# Shaping a nanobody against a DUF3181 family protein

The target is a DUF3181 family protein from cyanobacteria (Cyanophyceae), or possibly one domain of it. The site spans helices, strands and loops, mixing hydrophobic side chains with polar and charged ones.

Target sequence: MSYSAPIEAIESLAANIGEAVYMDVAKWHLYLNDAKLHTLVAQRLYPIVEDDRISTSEINRVLQDIPIPLGAGRQQVPLLALIPETCINSLIRVLEDFQESF

Starting nanobody sequence: QVQLVESGGGLVQAGGSLRLSCAASGAISILHAMTWFRQAPGKEREFVAAVRLSSGRETYLPSVKGRFTISRDNAKNTVYLQMSSLKPEDTAVYYCGGLELGYGGILYIYIYWGQGTQVTVSS

Co-folded model of the target and the binder:
């Protein structure tokens, strides 16, 4: 019997996302695990893996809907606007590998 | 440091078009992205569009995608917002913003604001 709790699956996916996706800060990469965004992103992306909808279009839509606050103000930008395009390709690979482990 | 000046706002009928410009000057090499935000009376300033300066990747508010296009002229350090199929609900002061990403134990984003340009769309 396959034992799989959503929490354990989310934590595994989050770890892989957190090491694969970054934002540029000055001249270095701030990875999502260090920014503490990897679990939220894993939670938001999990349904597209579960529903077999992995694509650039679906990932962009999900990341568009994750708001990142500007400083201490009330304004926000979508997470998608902060992530290098090459990281979207890495993310597709992470999601596809995760899906295959089911 | 970074100065941003918007222009091109005005009064337009519904269905019409406008092109906004944002000229950037100063220490612009620190910017990761150029953005447009808008603020309607009584509302908070909301994100409209961004272009990532390293790659040119464009990001849009869903309600304007397909109607607005952000673009950039690197020779002039100018970012544009081409607005088409304008609706009365697009009426707002439009602000150019320059984003600088920072980290001091947490991610934070500095924004350099322009002064804004009024866009009014009549029905």
């Amino acid at each position: 019997m396959s034992y799989s709790a959503p929490i354990e699956a989310i934590e595994s996916l989050a770890a892989n996302i957190g090491e694969a996706v970054y934002m540029d800060v000055a001249k270095w990469h701030l990875y999502l695990n260090d920014a503490k965004l990897h679990t939220l992103v894993a939670q938001r992306l999990y349904p597209i893996v579960e529903d077999d909808r992995i694509s650039t279009s679906e990932i962009n839509r999900v990341l568009q809907d994750i708001p990142i606050p500007l400083g201490a103000g009330r304004q926000q930008v979508p997470l998608l606007a902060l992530i290098p395009e090459t990281c979207i390709n890495s993310l597709i690979r992470v999601l596809e590998d995760f899906q295959e482990s089911f | 440091q970074v100065q941003l000046v918007e222009s091109g706002g005005g009064l337009v009928q519904a269905g019409g078009s406008l092109r906004l410009s944002c000229a950037a000057s100063g220490a612009i090499s620190i910017l990761h992205a150029m953005t447009w935000f808008r603020q309607a009376p009584g509302k908070e300033r909301e994100f409209v569009a961004a272009v990532r300066l390293s790659s040119g990747r464009e990001t849009y508010l869903p309600s304007v995608k397909g109607r607005f296009t952000i673009s950039r002229d690197n020779a002039k350090n100018t970012v544009y917002l081409q607005m088409s199929s304008l609706k009365p609900e697009d009426t707002a002061v439009y602000y150019c913003g320059g984003l600088e990403l920072g980290y001091g134990g947490i991610l934070y984003i500095y924004i350099y604001w322009g002064q804004g340009t009024q866009v009014t769309v009549s029905s």

Residues are numbered sequentially along each chain, not by an antibody scheme. However plausible they look, all structures and binding effects here are computed rather than measured. Each design mutates the reference, meaning the best binder so far, initially the starting nanobody.

## 1. L99I

Leu99, in the binder's CDR3 loop, only grazes target Leu70 and Val77. Is L99I predicted to bind more tightly or more loosely than the reference?

Prediction: Much more loosely, so Leu99 stays. No reliable binding pose emerges. Such light contacts hardly explain the loss, though isoleucine's branching near the backbone may disturb the loop's base.

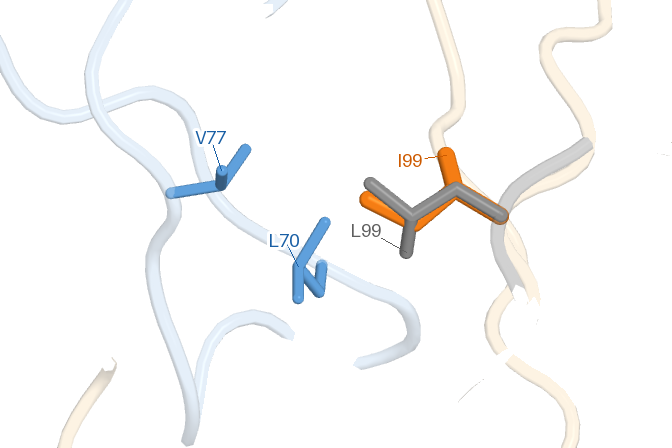
L99I is shown with the old side chain in gray, the new one in orange, and target Leu70 and Val77 in blue. Here and below, any dashes link polar atoms that lie close in one sampled model; only those that persist from model to model count as bonds in the text.

## 2. T59L

Thr59 in CDR2 rests against target Ala81. Is T59L expected to gain or lose affinity?

Prediction: Neither; affinity is roughly conserved, and Thr59 stays. Leucine reaches target Gln64, Pro78 and Leu80 as well as Ala81, so wider contact does not guarantee a benefit.

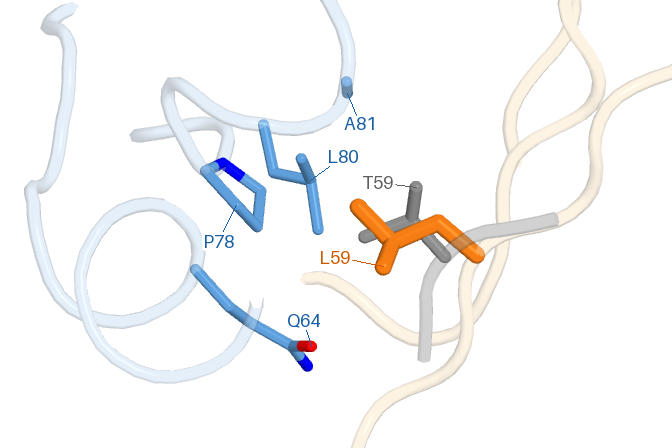
T59L is shown with target Gln64, Pro78, Leu80 and Ala81.

## 3. L107Y

Leu107 in CDR3 lies against target Met23 and Leu30. Does L107Y weaken or strengthen the modelled grip?

Prediction: It weakens it greatly and is dropped. The binder can no longer be placed with confidence. This hydrophobic patch may lack room for tyrosine's longer, rigid side chain.

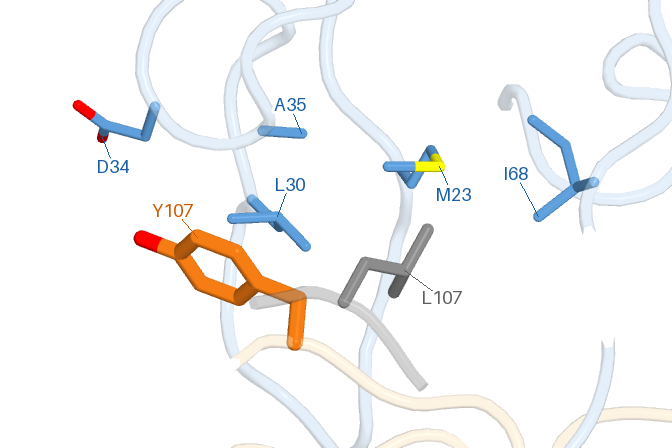
L107Y is shown with target Met23, Leu30, Asp34, Ala35 and Ile68.

## 4. R52I

Arg52 in CDR2 forms a salt bridge with target Asp24 and touches Pro84. Is R52I predicted to be a tighter or a looser binder?

Prediction: Much tighter, and it becomes the reference. Isoleucine settles against target Ala81, Leu82 and Ile83, while binder Ser54 gains a hydrogen bond to target Asp24. Binder Phe47 and Arg57 also add contacts, although Phe37 loses target Leu70. A compact hydrophobic side chain probably suits this nonpolar stretch better than arginine does.

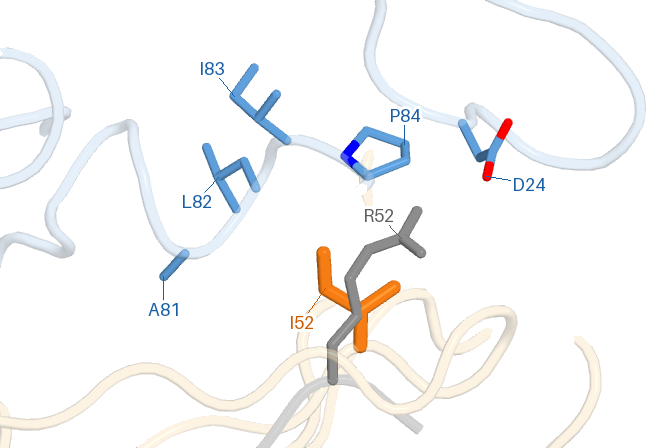
R52I is shown with target Asp24 and Ala81 through Pro84.

## 5. R57W

Arg57 in CDR2 hydrogen-bonds to target Asn60 and the Ile83 backbone, touches Leu80 and Pro84, and forms a salt bridge with Glu85. Does R57W gain or lose predicted affinity?

Prediction: It loses a great deal, so Arg57 stays. Of those partners, tryptophan touches only Glu85. Its ring probably cannot replace arginine's charge and spread of hydrogen-bond donors.

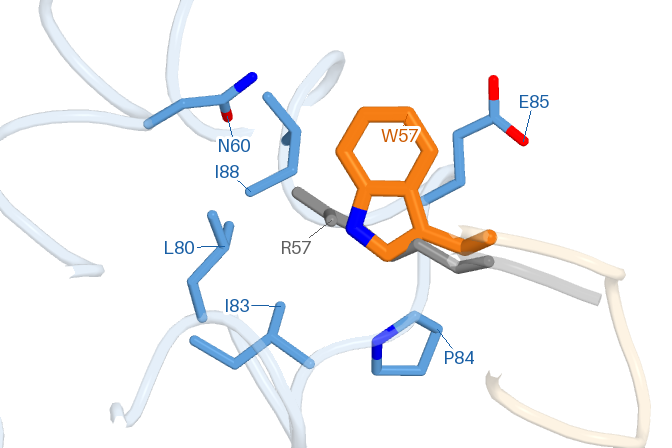
R57W is shown with target Asn60, Leu80, Ile83, Pro84, Glu85 and Ile88.

## 6. Y103R

Tyr103 in CDR3 leans on target Leu30 and Asp34 and hydrogen-bonds to the latter's backbone. Is Y103R expected to weaken or strengthen the grip?

Prediction: It weakens it sharply and is dropped. Arginine finds no lasting contact, the pose shifts, and binder Leu107 leaves target Met23 and Leu30. The aromatic ring may help seat this part of the loop.

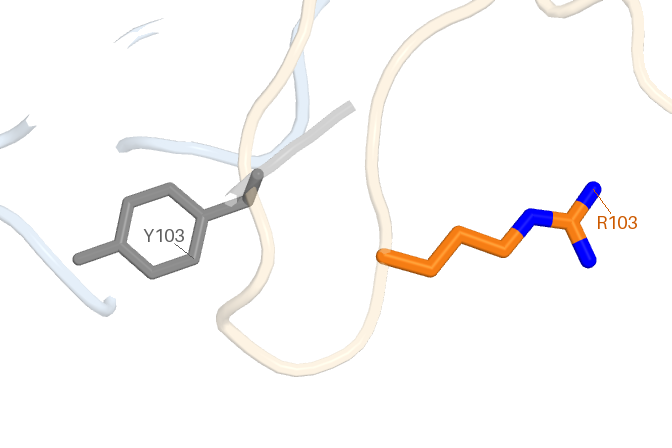
Y103R is shown with the earlier binder laid onto the variant's pose.

## 7. S54T, I109V and I111T

Binder Ser54 hydrogen-bonds to target Asp24. In CDR3, Ile109 touches target Ile68 and Leu70 and shares a backbone hydrogen bond with Gly71, while binder Ile111 also meets target Leu70. Do S54T, I109V and I111T together make predicted binding tighter or looser?

Prediction: Much looser, so none is kept. Neither threonine holds a steady contact. Binder Val109 loses target Ile68 but keeps Leu70 and Gly71 and adds a backbone bond to Pro69. Losing the Asp24 bond or hydrophobic cover could matter, but no single mutation can be blamed.

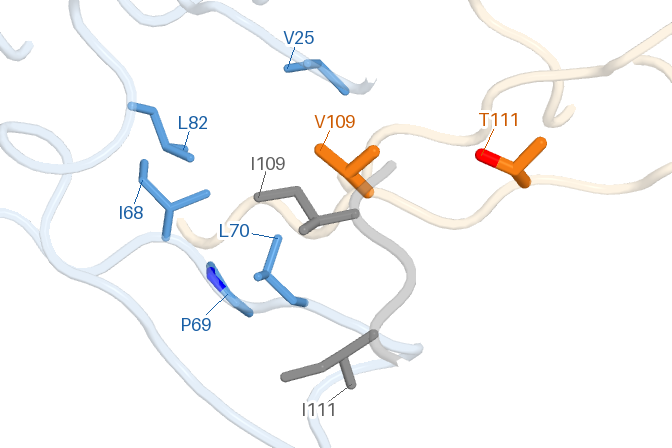
I109V and I111T are shown with target Val25, Ile68, Pro69, Leu70 and Leu82.

## 8. L99Y, L101A and G102V

Binder Leu99 brushes target Leu70, Val77 and Leu82. Binder Leu101 rests on target Met23 and Val25, and binder Gly102 skims that same valine. Is combining L99Y, L101A and G102V expected to gain or lose affinity?

Prediction: It loses heavily and is dropped. No dependable pose is found. Crowding at positions 99 and 102, lost packing at 101 or reduced loop flexibility could each contribute.

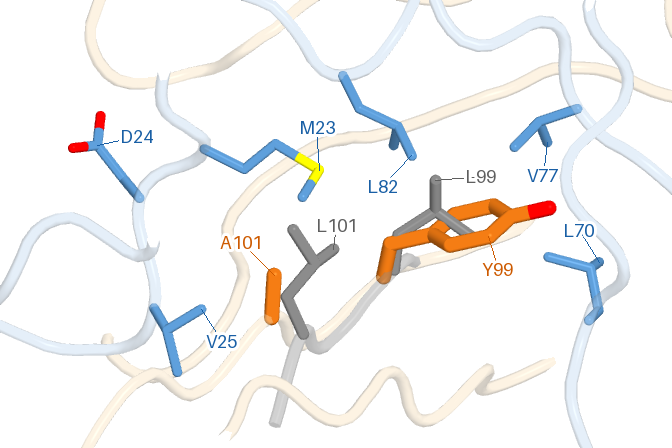
L99Y and L101A are laid onto the earlier pose beside target Met23, Asp24, Val25, Leu70, Val77 and Leu82.

## 9. I30R and G102A

Ile30 in CDR1 has no stable target contact, and Gly102 in CDR3 just reaches target Val25. Do I30R and G102A weaken or strengthen the modelled grip?

Prediction: They strengthen it, and both enter the reference. Contacts at the mutated positions are unchanged, though binder Tyr108 now meets target Gly71. Alanine might steady the loop, or arginine might better suit solvent exposure, but the contacts do not settle the cause.

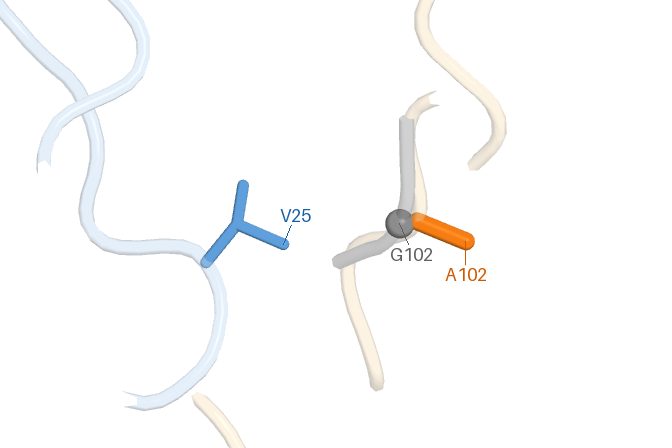
G102A is shown with target Val25.

## 10. S55D, Y103F and Y110H

Binder Ser55 and Tyr110 lack steady target contacts. Binder Tyr103 touches target Trp28, Leu30 and Asp34, hydrogen-bonding to the Asp34 backbone. With S55D, Y103F and Y110H, is predicted binding tighter or looser?

Prediction: Tighter, and all three are carried forward. Phenylalanine keeps the ring's packing without the hydrogen bond, suggesting that the hydroxyl is dispensable. Binder Asp55 hydrogen-bonds to the backbone of target Glu85, binder His110 has no steady partner, and binder Ser54 releases target Asp24. The credit belongs to the combination.

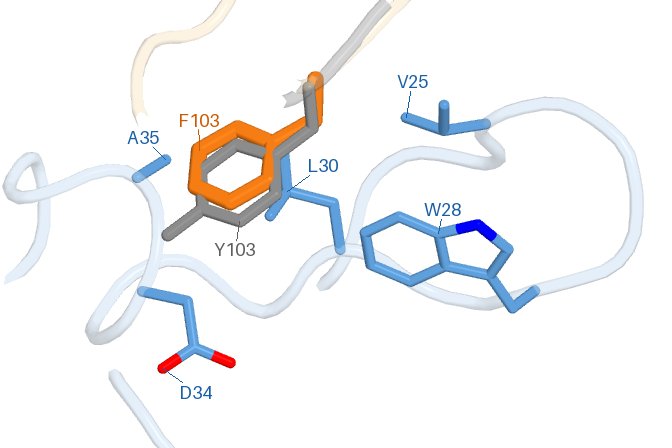
Y103F is shown with target Val25, Trp28, Leu30, Asp34 and Ala35.

## 11. I109A

Binder Ile109 now touches target Ile68, Leu70 and Leu82, alongside its backbone bond to Gly71. Does I109A gain or lose predicted affinity?

Prediction: Neither; affinity is about the same, and Ile109 stays. Alanine gives up the packing but keeps the backbone bond, which may be what matters here. Binder Leu101 also picks up target Leu82, perhaps compensating.

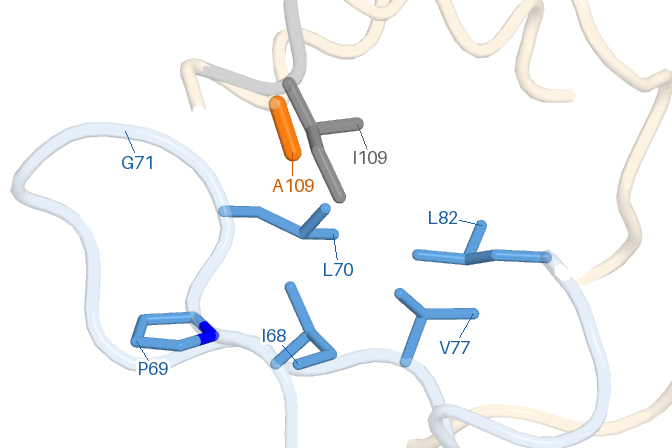
I109A is shown with target Ile68 through Gly71, Val77 and Leu82.

## 12. H32Y

His32 in CDR1 sits against target Asp24 and hydrogen-bonds to its backbone. Is H32Y expected to weaken or strengthen the grip?

Prediction: It weakens it greatly, so His32 stays. Tyrosine still touches target Asp24 but also reaches Leu82, bonding to that backbone instead. Binder Ile52 loses target Ala81 and Ile83, and binder Tyr60 loses its bond to target Gln64. The larger ring may push the CDR2 region out of place.

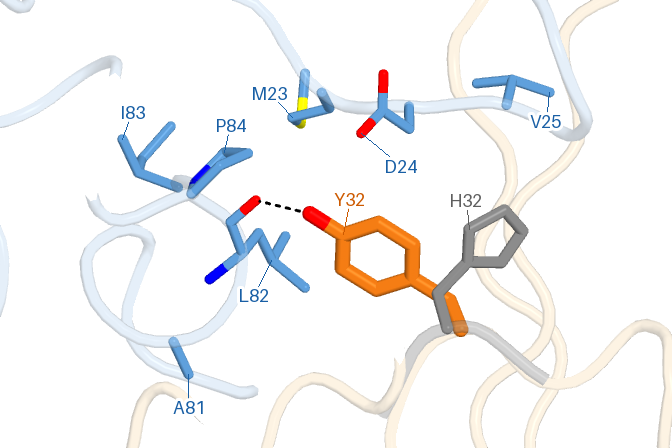
H32Y is shown with target Met23 through Val25 and Ala81 through Pro84.

## 13. A50D and F103L

Ala50 in CDR2 grazes target Ala81, while binder Phe103 lies against target Trp28, Leu30 and Asp34. Are A50D and F103L predicted to give a tighter or a looser binder?

Prediction: Much looser, and neither is kept. The binder takes a different pose, with the aspartate hydrogen-bonded to target Trp28 and the leucine lacking steady contact. Charge beside a nonpolar patch, loss of the ring, or both may be responsible.

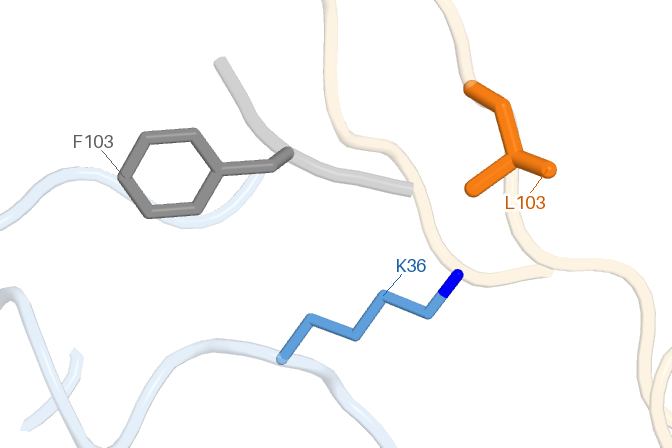
F103L is shown with target Lys36, the earlier binder laid onto the variant's pose.

## 14. A50L and F103Q

Again, binder Ala50 brushes target Ala81, and binder Phe103 meets target Trp28, Leu30 and Asp34. Is pairing A50L with F103Q expected to gain or lose affinity?

Prediction: It loses affinity and is dropped. Leucine makes fuller contact with target Ala81, but glutamine retains only target Trp28. Lost aromatic packing is a plausible cause, although the bulkier residue at position 50 may contribute.

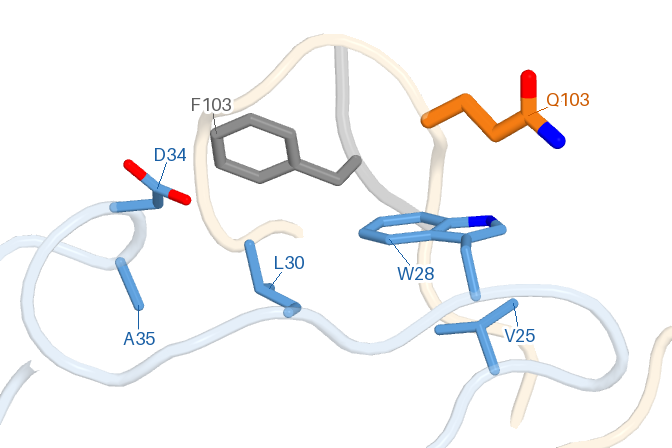
F103Q is shown with target Val25, Trp28, Leu30, Asp34 and Ala35.

## 15. I106V

Ile106 in CDR3 makes no persistent contact with the target. Does I106V weaken or strengthen the modelled grip?

Prediction: It strengthens it and joins the reference. Valine has no steady contact either. Binder Ile52 and Asp55 gain target Pro84, while binder His32 gains target Met23 and loses its bond to the Asp24 backbone. The effect appears indirect, and its mechanism is unclear.

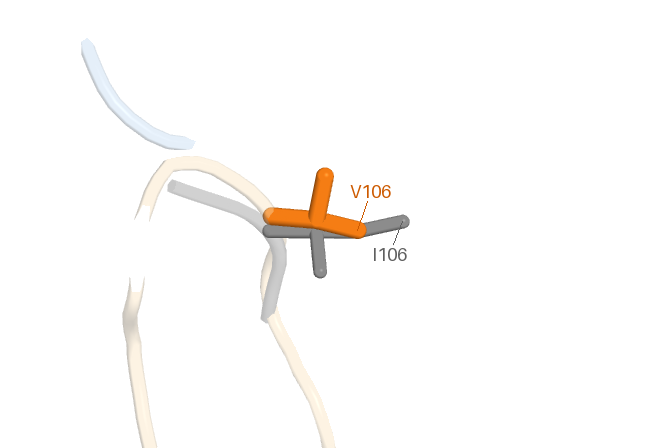
I106V is shown with no target residue near enough to draw.

## 16. F103R

Binder Phe103 now rests on target Leu30 and Asp34. Is F103R predicted to bind more tightly or more loosely?

Prediction: More loosely, so Phe103 stays. Arginine merely skims target Val25 and Trp28 and forms no salt bridge with Asp34. As in design 6, this surface seems to prefer a ring to a flexible, charged chain.

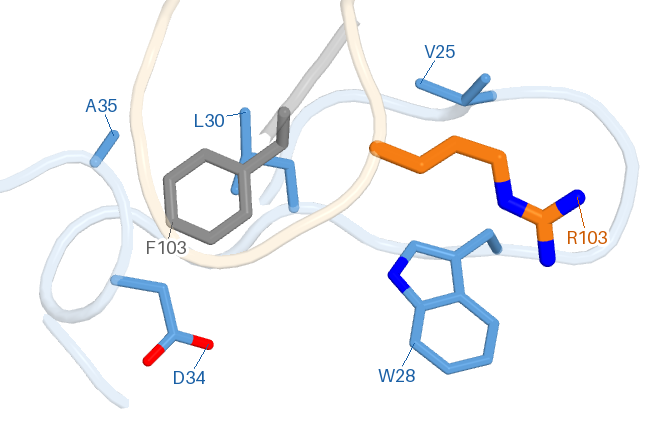
F103R is shown with target Val25, Trp28, Leu30, Asp34 and Ala35.

## 17. I111V

Ile111 in CDR3 touches target Leu70. Does I111V gain or lose predicted affinity?

Prediction: Neither; affinity is essentially conserved, and Ile111 stays. Valine still meets target Leu70, although binder Ile109 loses target Ile68. A smaller hydrophobic side chain apparently suffices.

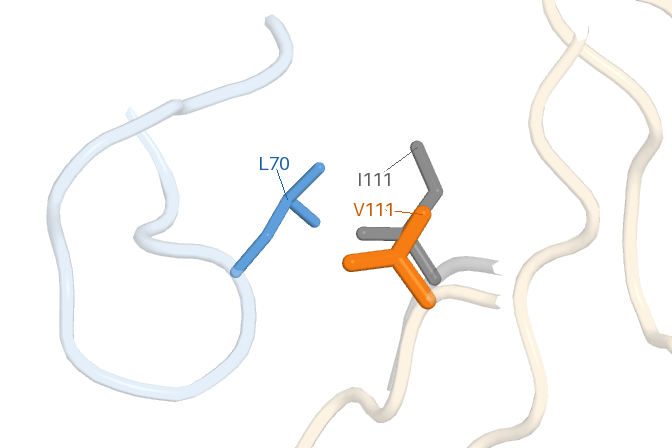
I111V is shown with target Leu70.

## What this target wants from a binder

Design 15 is the best overall and is predicted to bind far better than the starting nanobody. It carries I30R, R52I, S55D, G102A, Y103F, I106V and Y110H.

Final sequence: QVQLVESGGGLVQAGGSLRLSCAASGAISRLHAMTWFRQAPGKEREFVAAVILSDGRETYLPSVKGRFTISRDNAKNTVYLQMSSLKPEDTAVYYCGGLELAFGGVLYIHIYWGQGTQVTVSS

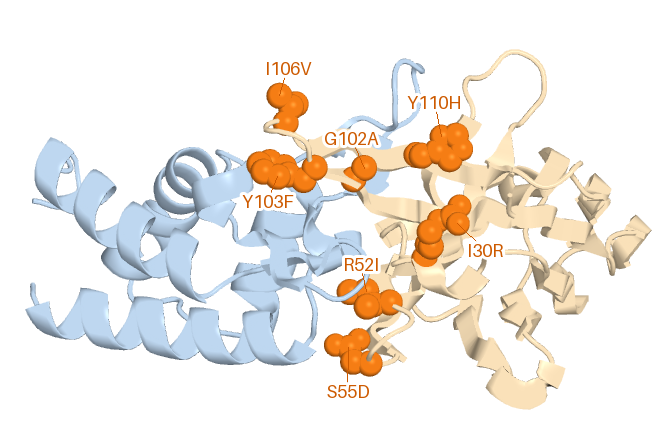
The final complex shows the target in pale blue, the binder in pale orange, and side chains that differ from the start as orange spheres.

Along target Leu80 to Glu85, the predictions favor a division of labor in CDR2: hydrophobic Ile52 covers nonpolar surface, while Arg57 donates hydrogen bonds to the target backbone. Around target Met23 to Asp34, they favor histidine at binder position 32, an aromatic ring at 103 and leucine at 107.

Near target Leu70 and Gly71, they favor keeping binder Leu99, the backbone bond at 109 and a hydrophobic side chain at 111. The latter two positions each tolerate a smaller residue. Framework Phe37, Arg45, Phe47 and Trp113 cover target Gln75, Val77 and Pro78 in the confidently modelled interface, though their importance is untested. Valine is favored at binder position 106 despite lacking steady contact.

The predictions argue against tyrosine at binder positions 32 or 107, tryptophan at 57, isoleucine at 99 and arginine at 103. Replacements at 50, 54 and 101 fare poorly but occur only in combinations, so their individual effects remain uncertain.